# Designing a minibinder against a Planctomycetia response regulator

The target is a response regulator transcription factor from Planctomycetia, possibly only part of the full protein. Computed interface assessments, not experiments, underlie every structure and binding outcome described here.

Target sequence: MYEAARPAKVLVIEDDAVLSRNIQQWLTESGYVCSLASDAAAGGRLVESEDFSVVIIDLTLEDESGLAAVRQAREANQSASVLILTPLEYRQERLAGLEAGADDFLLKPFTLHELQARVEAALLRLTTRPKSVLEIGPLFMDLTSRKALRDGRPLALTPTESRILEVLMRKFGTVVTRNMLSEFLWQPEWAGVTNVIEVHINRLRAKLSNGGVESQMIFTLRGSGYVLRWNPDLPPPPPPPPSDLAELEFGSDIDTDGDVEGDTTEESA

Starting binder, 70 residues: DDDDDDYVLIIRYRNEDDGVTFDAYRTRNGNPYAEFTHTDDGETTTIRLYRSGSATITFSFGDDEFDFRL

Modelled complex:
Amino acid sequence: MYEAARPAKVLVIEDDAVLSRNIQQWLTESGYVCSLASDAAAGGRLVESEDFSVVIIDLTLEDESGLAAVRQAREANQSASVLILTPLEYRQERLAGLEAGADDFLLKPFTLHELQARVEAALLRLTTRPKSVLEIGPLFMDLTSRKALRDGRPLALTPTESRILEVLMRKFGTVVTRNMLSEFLWQPEWAGVTNVIEVHINRLRAKLSNGGVESQMIFTLRGSGYVLRWNPDLPPPPPPPPSDLAELEFGSDIDTDGDVEGDTTEESA
Amino acid sequence: DDDDDDYVLIIRYRNEDDGVTFDAYRTRNGNPYAEFTHTDDGETTTIRLYRSGSATITFSFGDDEFDFRL
């Protein structure tokens, strides 16, 4: 009989040798297998040759290669969780890191307990849930693994994109506010960082539409949030406008009358 | 089976460990119809929901919670 699952593998790309050694020691004592890379080139070789569950990248690498490292880590493994380390004042760099493919950020200075909590959150996805699946129109998701398909095409979602899509699917047709997404993703710090959710939504939206070949399913309601919709038998939509200029408003064909909860008909087999 | 030809499946949820399925459809006229099925120890219970127009369907089973608007 096969024994327990292997320890999760974590990569740290950090040029501060004291910080990276402290992180490695802490995570190793916590039960992880932790590899270090002192620069983006070394980190890049590791992500190409090994599978890591979590990749931690300091954006303040001396040669400004942190964003390239994020892109390379994401391209090498869509399923890995990519966490960036940034100082608070580096807002534009943090946003660029998320756009490059990071799932989350951790502000410097941080405690090792805070780092471990982020790593644990990134890994907790599969441990206690019963096996279940959800299909909405052409979308399929295994709710245990959060693997998703559209009409049989694997979507190759990042962990954050998968969690957002799960929330939208569980609330199909219902508006999900930015605050609700922050709460469901357990990322309260995102409330203080403008556009973090929008970065992930835009990447998810592009993957769902396959570059415009397939119809849009995620719509933005300006000032409110996001909604997942699917209407069978509609023609493909026109190409989407640039994301910084366009808001799609949810139509008035969705009513919130509460009558459904009183109209259940029961039938025995 | 003939009734299935008049409906378009929109949502299907299955939880195999707990013997639960939930299917939601729209009729050709756009009206929602849903079935919830729970099988426990070989006994099957089915709850059907019919609604004219749009509907909000909220249900929970185990750790799964759903809030659908059709």

The site comprises a target strand from Ser132 to Ile136, a helix end from Met169 to Lys171, and nearby loops carrying Phe172 and Pro232. The binder's first and sixth strands meet it through backbone hydrogen bonds. Below, residues numbered up to 70 are the binder's and higher numbers are the target's. Each mutant is made from, and compared with, the incumbent, the best design so far.

## R14T and R51K

Binder Arg14 pairs its backbone with target Val133 and rests against it, while Arg51 has no steady contact. Predicted direction of binding with these mutations: sharply downward. No reliable pose emerges. Threonine may be too short to cover Val133, though R51K could also contribute.

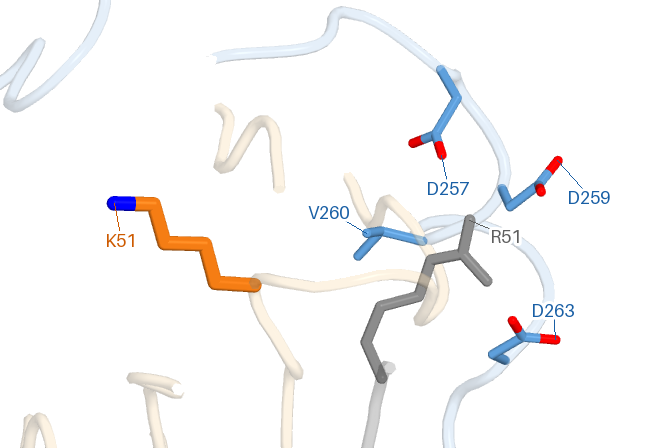
R51K with target Asp257, Asp259, Val260 and Asp263; close-ups show the old side chain in gray, the new in orange and the target in blue. Only one of the repeated predictions is pictured each time, with dashes for its possible hydrogen bonds; the description keeps to bonds found in a majority of the models.

## L9A and T44W

Leu9, in the first strand, grazes target Trp230, and Thr44 makes no lasting contact. Calculations indicate that the pair strongly disfavors complex formation. The binder cannot be placed with confidence. Such sparse contacts do not explain this, but shrinking one side chain and enlarging another might disturb the binder's fold.

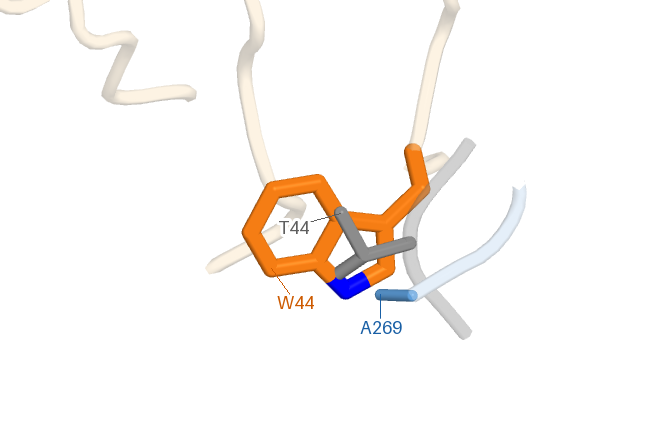
T44W with target Ala269.

## E16F and S52K

Glu16, in the loop after the first strand, only brushes target Lys131. Ser52 has no steady contact. The modeled complex suggests that the mutant binds more tightly, and it becomes the incumbent.

Phe16 lies against Lys131 and Val133 and forms a backbone hydrogen bond with Lys131. Binder Tyr13 gains contact with Leu134, and Asp17 with Lys131, while Asp64 loses its hydrogen bond to Ser132. The ring probably extends the strand pairing by covering valine and the nonpolar stem of lysine. Lys52 finds no partner, although its contribution is not tested separately.

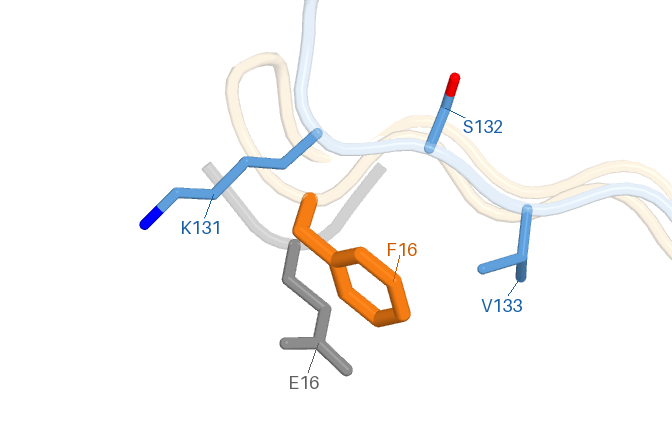
E16F with target Lys131, Ser132 and Val133.

## E35T and I47T

Glu35 and Ile47, in the third and fourth strands, have no stable target contacts. Put simply, the mutant is predicted to stick about as well as before, and the incumbent stays. Neither threonine engages the target. The pose shifts, bringing binder Leu49 onto Phe250 while Arg12 loses packing on Glu135 and Tyr13 on Leu134, changes that may offset each other.

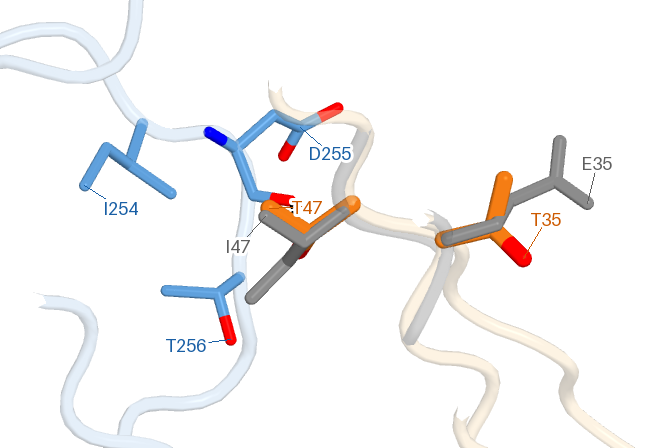
I47T and E35T with target Ile254, Asp255 and Thr256.

## I11P and L70M

Ile11 and Leu70 both lean on target Phe172. The predicted trend in binding is steeply downward. No credible pose remains. Proline lacks an amide hydrogen and distorts strands, making it the likelier cause, though methionine may also fit the ring less well.

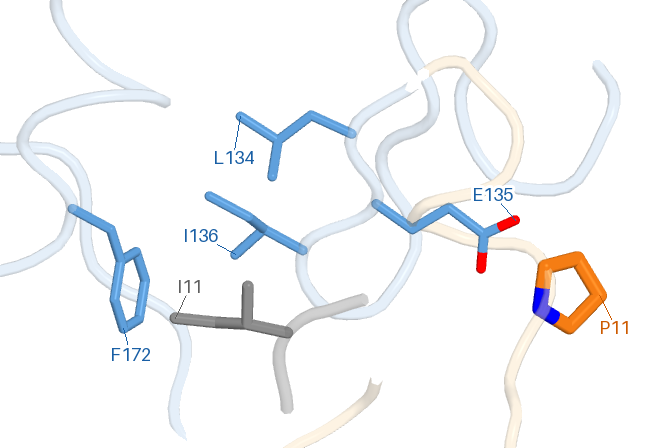
I11P with target Leu134, Glu135, Ile136 and Phe172.

## Y13L and E43N

Tyr13 spans target Ser132, Leu134 and Leu143, whereas Glu43 has no steady contact. Calculations indicate that these mutations heavily disfavor the complex. Leu13 retains only Leu134, and Asn43 finds no partner. In the shifted pose, binder Leu9 and Ile11 gain hydrophobic contacts, but Ile10 leaves Phe172, Asn15 leaves Ser132, and Phe16 loses its backbone bond to Lys131. The broad tyrosine ring may be what keeps this strand seated.

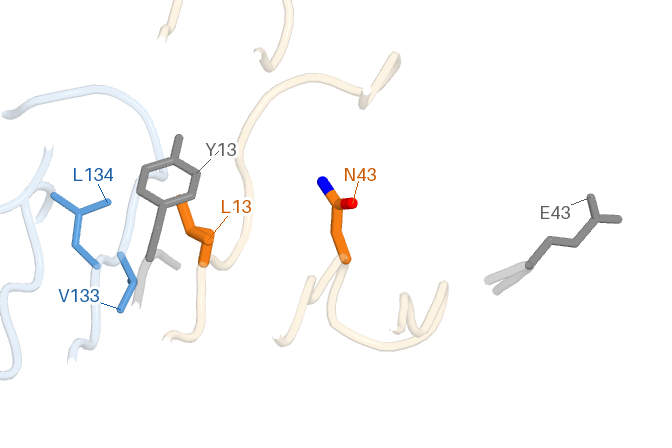
Y13L and E43N with target Val133 and Leu134.

## R12E and F16Y

Arg12 pairs its backbone with target Glu135 and lies along it. Phe16 bonds to Lys131 and covers it and Val133. Modeling suggests much looser binding than the incumbent's, with no dependable pose. Glu12 would face a like charge at Glu135, a plausible penalty that cannot be separated from that of the tyrosine.

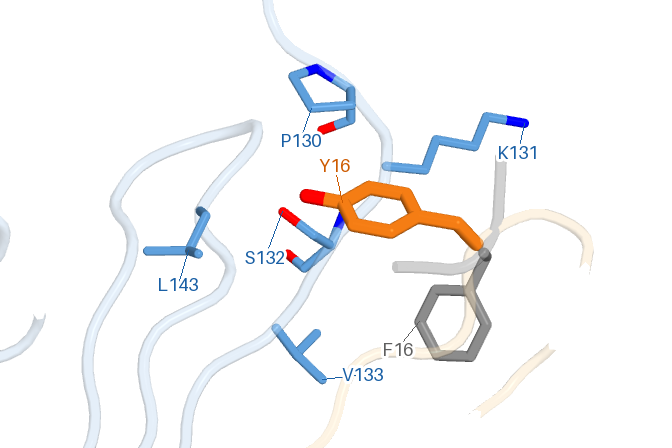
F16Y with target Pro130, Lys131, Ser132, Val133 and Leu143.

## F16Y and E43D

Phe16, on target Lys131 and Val133, now changes alongside Glu43, which has no lasting contact. This mutant is expected to stick far less tightly, and its placement is uncertain. Both F16Y mutants fare badly, hinting that the added hydroxyl is poorly accommodated, although neither isolates it.

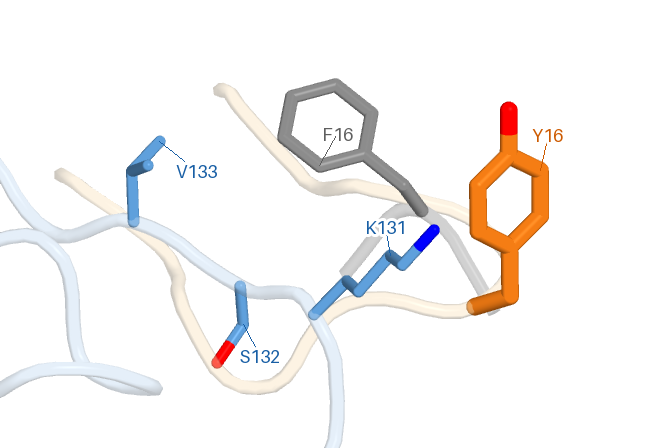
F16Y with target Lys131, Ser132 and Val133.

## T44L and D67Y

Thr44 just grazes target Ala269. Asp67, in the sixth strand, makes backbone hydrogen bonds to Arg170 and Thr174. Direction of predicted binding: far downward. No trustworthy pose is found. Tyrosine may crowd the closely paired backbones, though position 44 has also changed in another poor mutant.

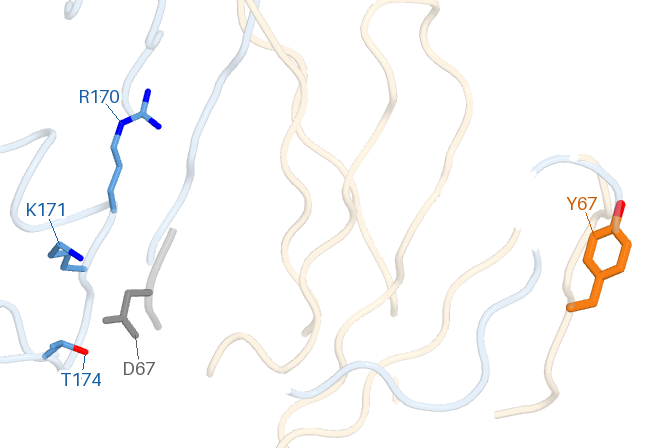
D67Y with target Arg170, Lys171 and Thr174.

## F66Y and R69Q

Phe66 rests on target Arg170, while Arg69 pairs its backbone with Phe172 and touches Gly173. Calculations find the mutations roughly neutral toward complex formation, so the incumbent remains. The pose shifts, but Tyr66 keeps Arg170 and reaches Leu143, and Gln69 preserves the arginine's contacts. Retaining the ring and the backbone pairing seems sufficient.

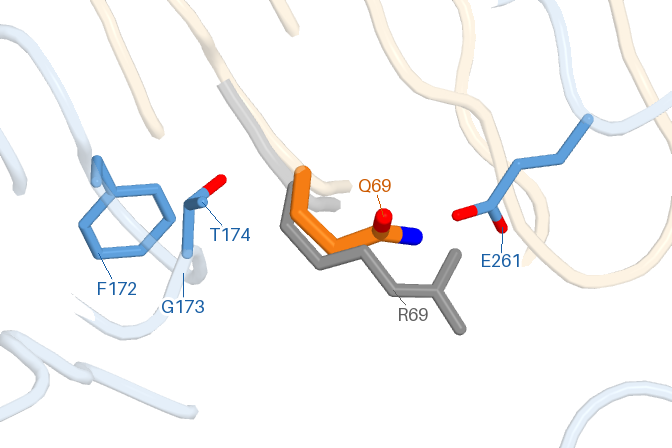
R69Q with target Phe172, Gly173, Thr174 and Glu261.

## I47T and F66E

Ile47 has no steady contact, and Phe66 lies on target Arg170. The modeled complex suggests looser binding. Glu66 forms a salt bridge with Arg170 and Thr47 touches Phe250, but the pose moves and binder Tyr13 loses Ser132. Since I47T appeared earlier in a neutral mutant, the likelier explanation is that an exposed ion pair cannot replace aromatic packing.

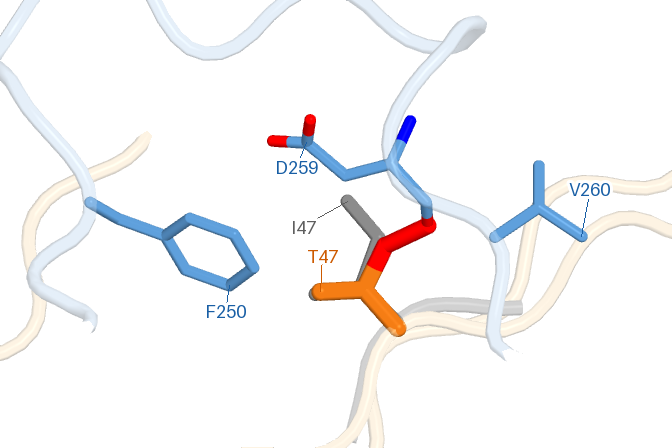
I47T with target Phe250, Asp259 and Val260.

## R51S and D67T

Arg51 has no stable partner, and the Asp67 backbone bonds to target Arg170 and Thr174. Put simply, the mutant is predicted to stick more tightly, and it takes over as incumbent. In a shifted pose, Thr67 pairs with the backbones of Arg170 and Phe172, while Ser51 remains unengaged. Threonine favors strand geometry and may steady this edge, but the gain belongs to the two mutations together.

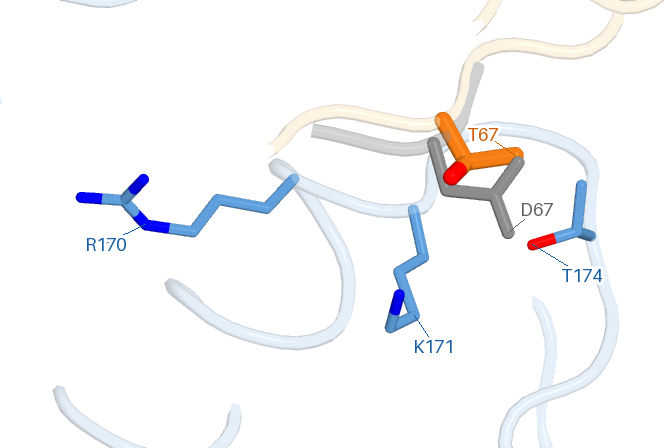
D67T with target Arg170, Lys171 and Thr174.

## T27R and R69T

Thr27, in the second strand, has no steady contact. Arg69 bonds to the target Phe172 backbone and touches Gly173. Predicted change in binding: essentially none, so the incumbent stays. Arg27 brushes Leu234. Thr69 keeps the old contacts and hydrogen-bonds to Thr174, which binder Thr67 now touches too. As with glutamine, position 69 appears to work mainly through its backbone.

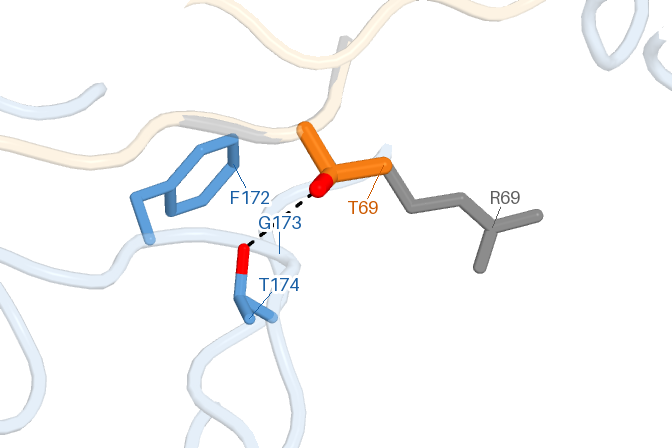
R69T with target Phe172, Gly173 and Thr174.

## I11H and R12M

Ile11 sits against target Ile136 and Phe172. In this incumbent, Arg12 has a salt bridge to Glu135 as well as packing and backbone pairing. Calculations indicate that the mutations greatly disfavor the complex. No convincing pose emerges. Histidine brings polarity to a hydrophobic patch and methionine removes the complementary charge, so either could be responsible.

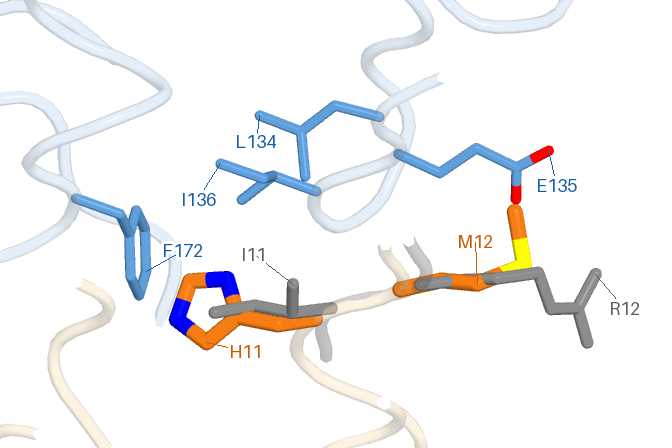
R12M and I11H with target Leu134, Glu135, Ile136 and Phe172.

## I10R and T67D

Ile10 bonds to the target Gly137 backbone and nestles against Phe172 and Pro232. Thr67 pairs with Arg170 and Phe172. Modeling suggests that the mutant binds more loosely.

Both positions keep their backbone bonds and gain salt bridges, Arg10 to Glu135 and Asp67 to Lys171. However, position 10 loses its hydrophobic packing. As the pose shifts, binder Leu9 reaches Ile136 and Phe172, while Tyr13 leaves Leu134 and Asp17 stops packing on Lys131. The new charge pairs apparently do not repay these losses, and undoing D67T may add to the cost.

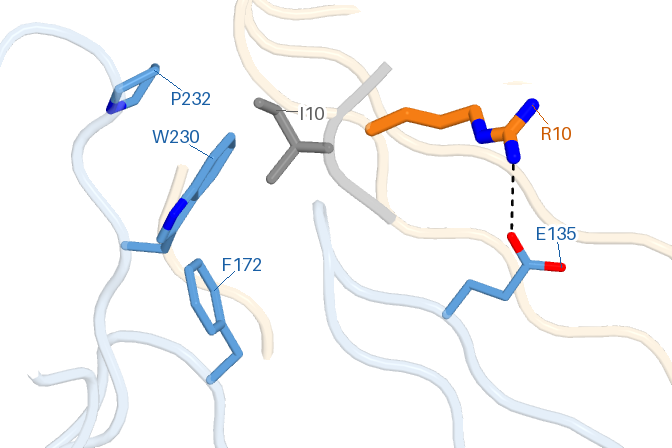
I10R with target Glu135, Phe172, Trp230 and Pro232.

## N15G and R26Y

Asn15 rests on target Ser132, and Arg26 hydrogen-bonds to Asn231. This mutant is expected to stick much less tightly, and no pose is well supported. Glycine may make the strand's end too flexible, or tyrosine may fail to replace the arginine's bond.

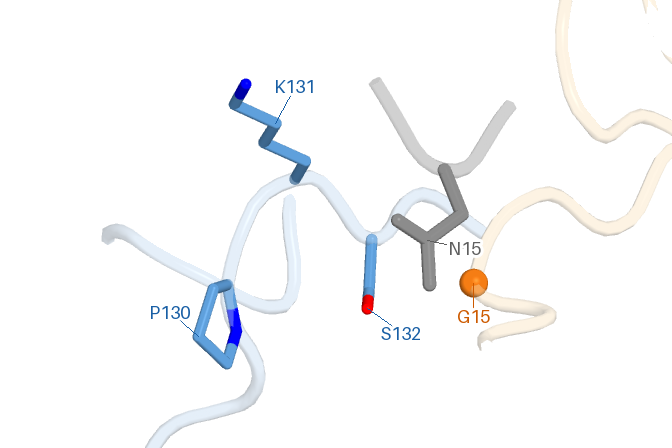
N15G with target Pro130, Lys131 and Ser132.

## The final design

The best design carries E16F, S52K, R51S and D67T. It is predicted to bind far better than the starting binder, with a confidently modeled interface.

Final sequence: DDDDDDYVLIIRYRNFDDGVTFDAYRTRNGNPYAEFTHTDDGETTTIRLYSKGSATITFSFGDDEFTFRL

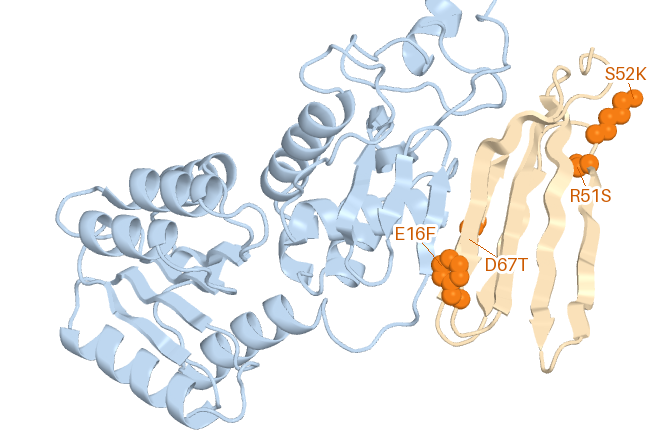
The final complex, with the target in pale blue, the binder in pale orange and side chains that differ from the start as orange spheres.

## What the target wants

The predictions favor a binder that pairs one strand with target Lys131 through Gly137 and another with Arg170 and Phe172. Because every mutant combines two mutations, individual preferences remain inferences.

On the first strand, they favor hydrophobic Ile10 and Ile11 around target Phe172, Arg12 opposite Glu135, and a broad Tyr13 reaching Leu134 and Leu143. Arg14, Asn15 and Phe16 continue the interface along Val133 to Lys131. On the sixth strand, they favor phenylalanine or tyrosine at 66 against Arg170 and a compact threonine at 67. Position 69 tolerates arginine, glutamine or threonine, and Phe68 and Leu70 complete the modeled packing on Phe172.

The predictions argue against proline or glycine in the first strand, losing the positive charge at 12, tyrosine at 16 or 67, and trading hydrophobic packing for salt bridges at 10 or 66.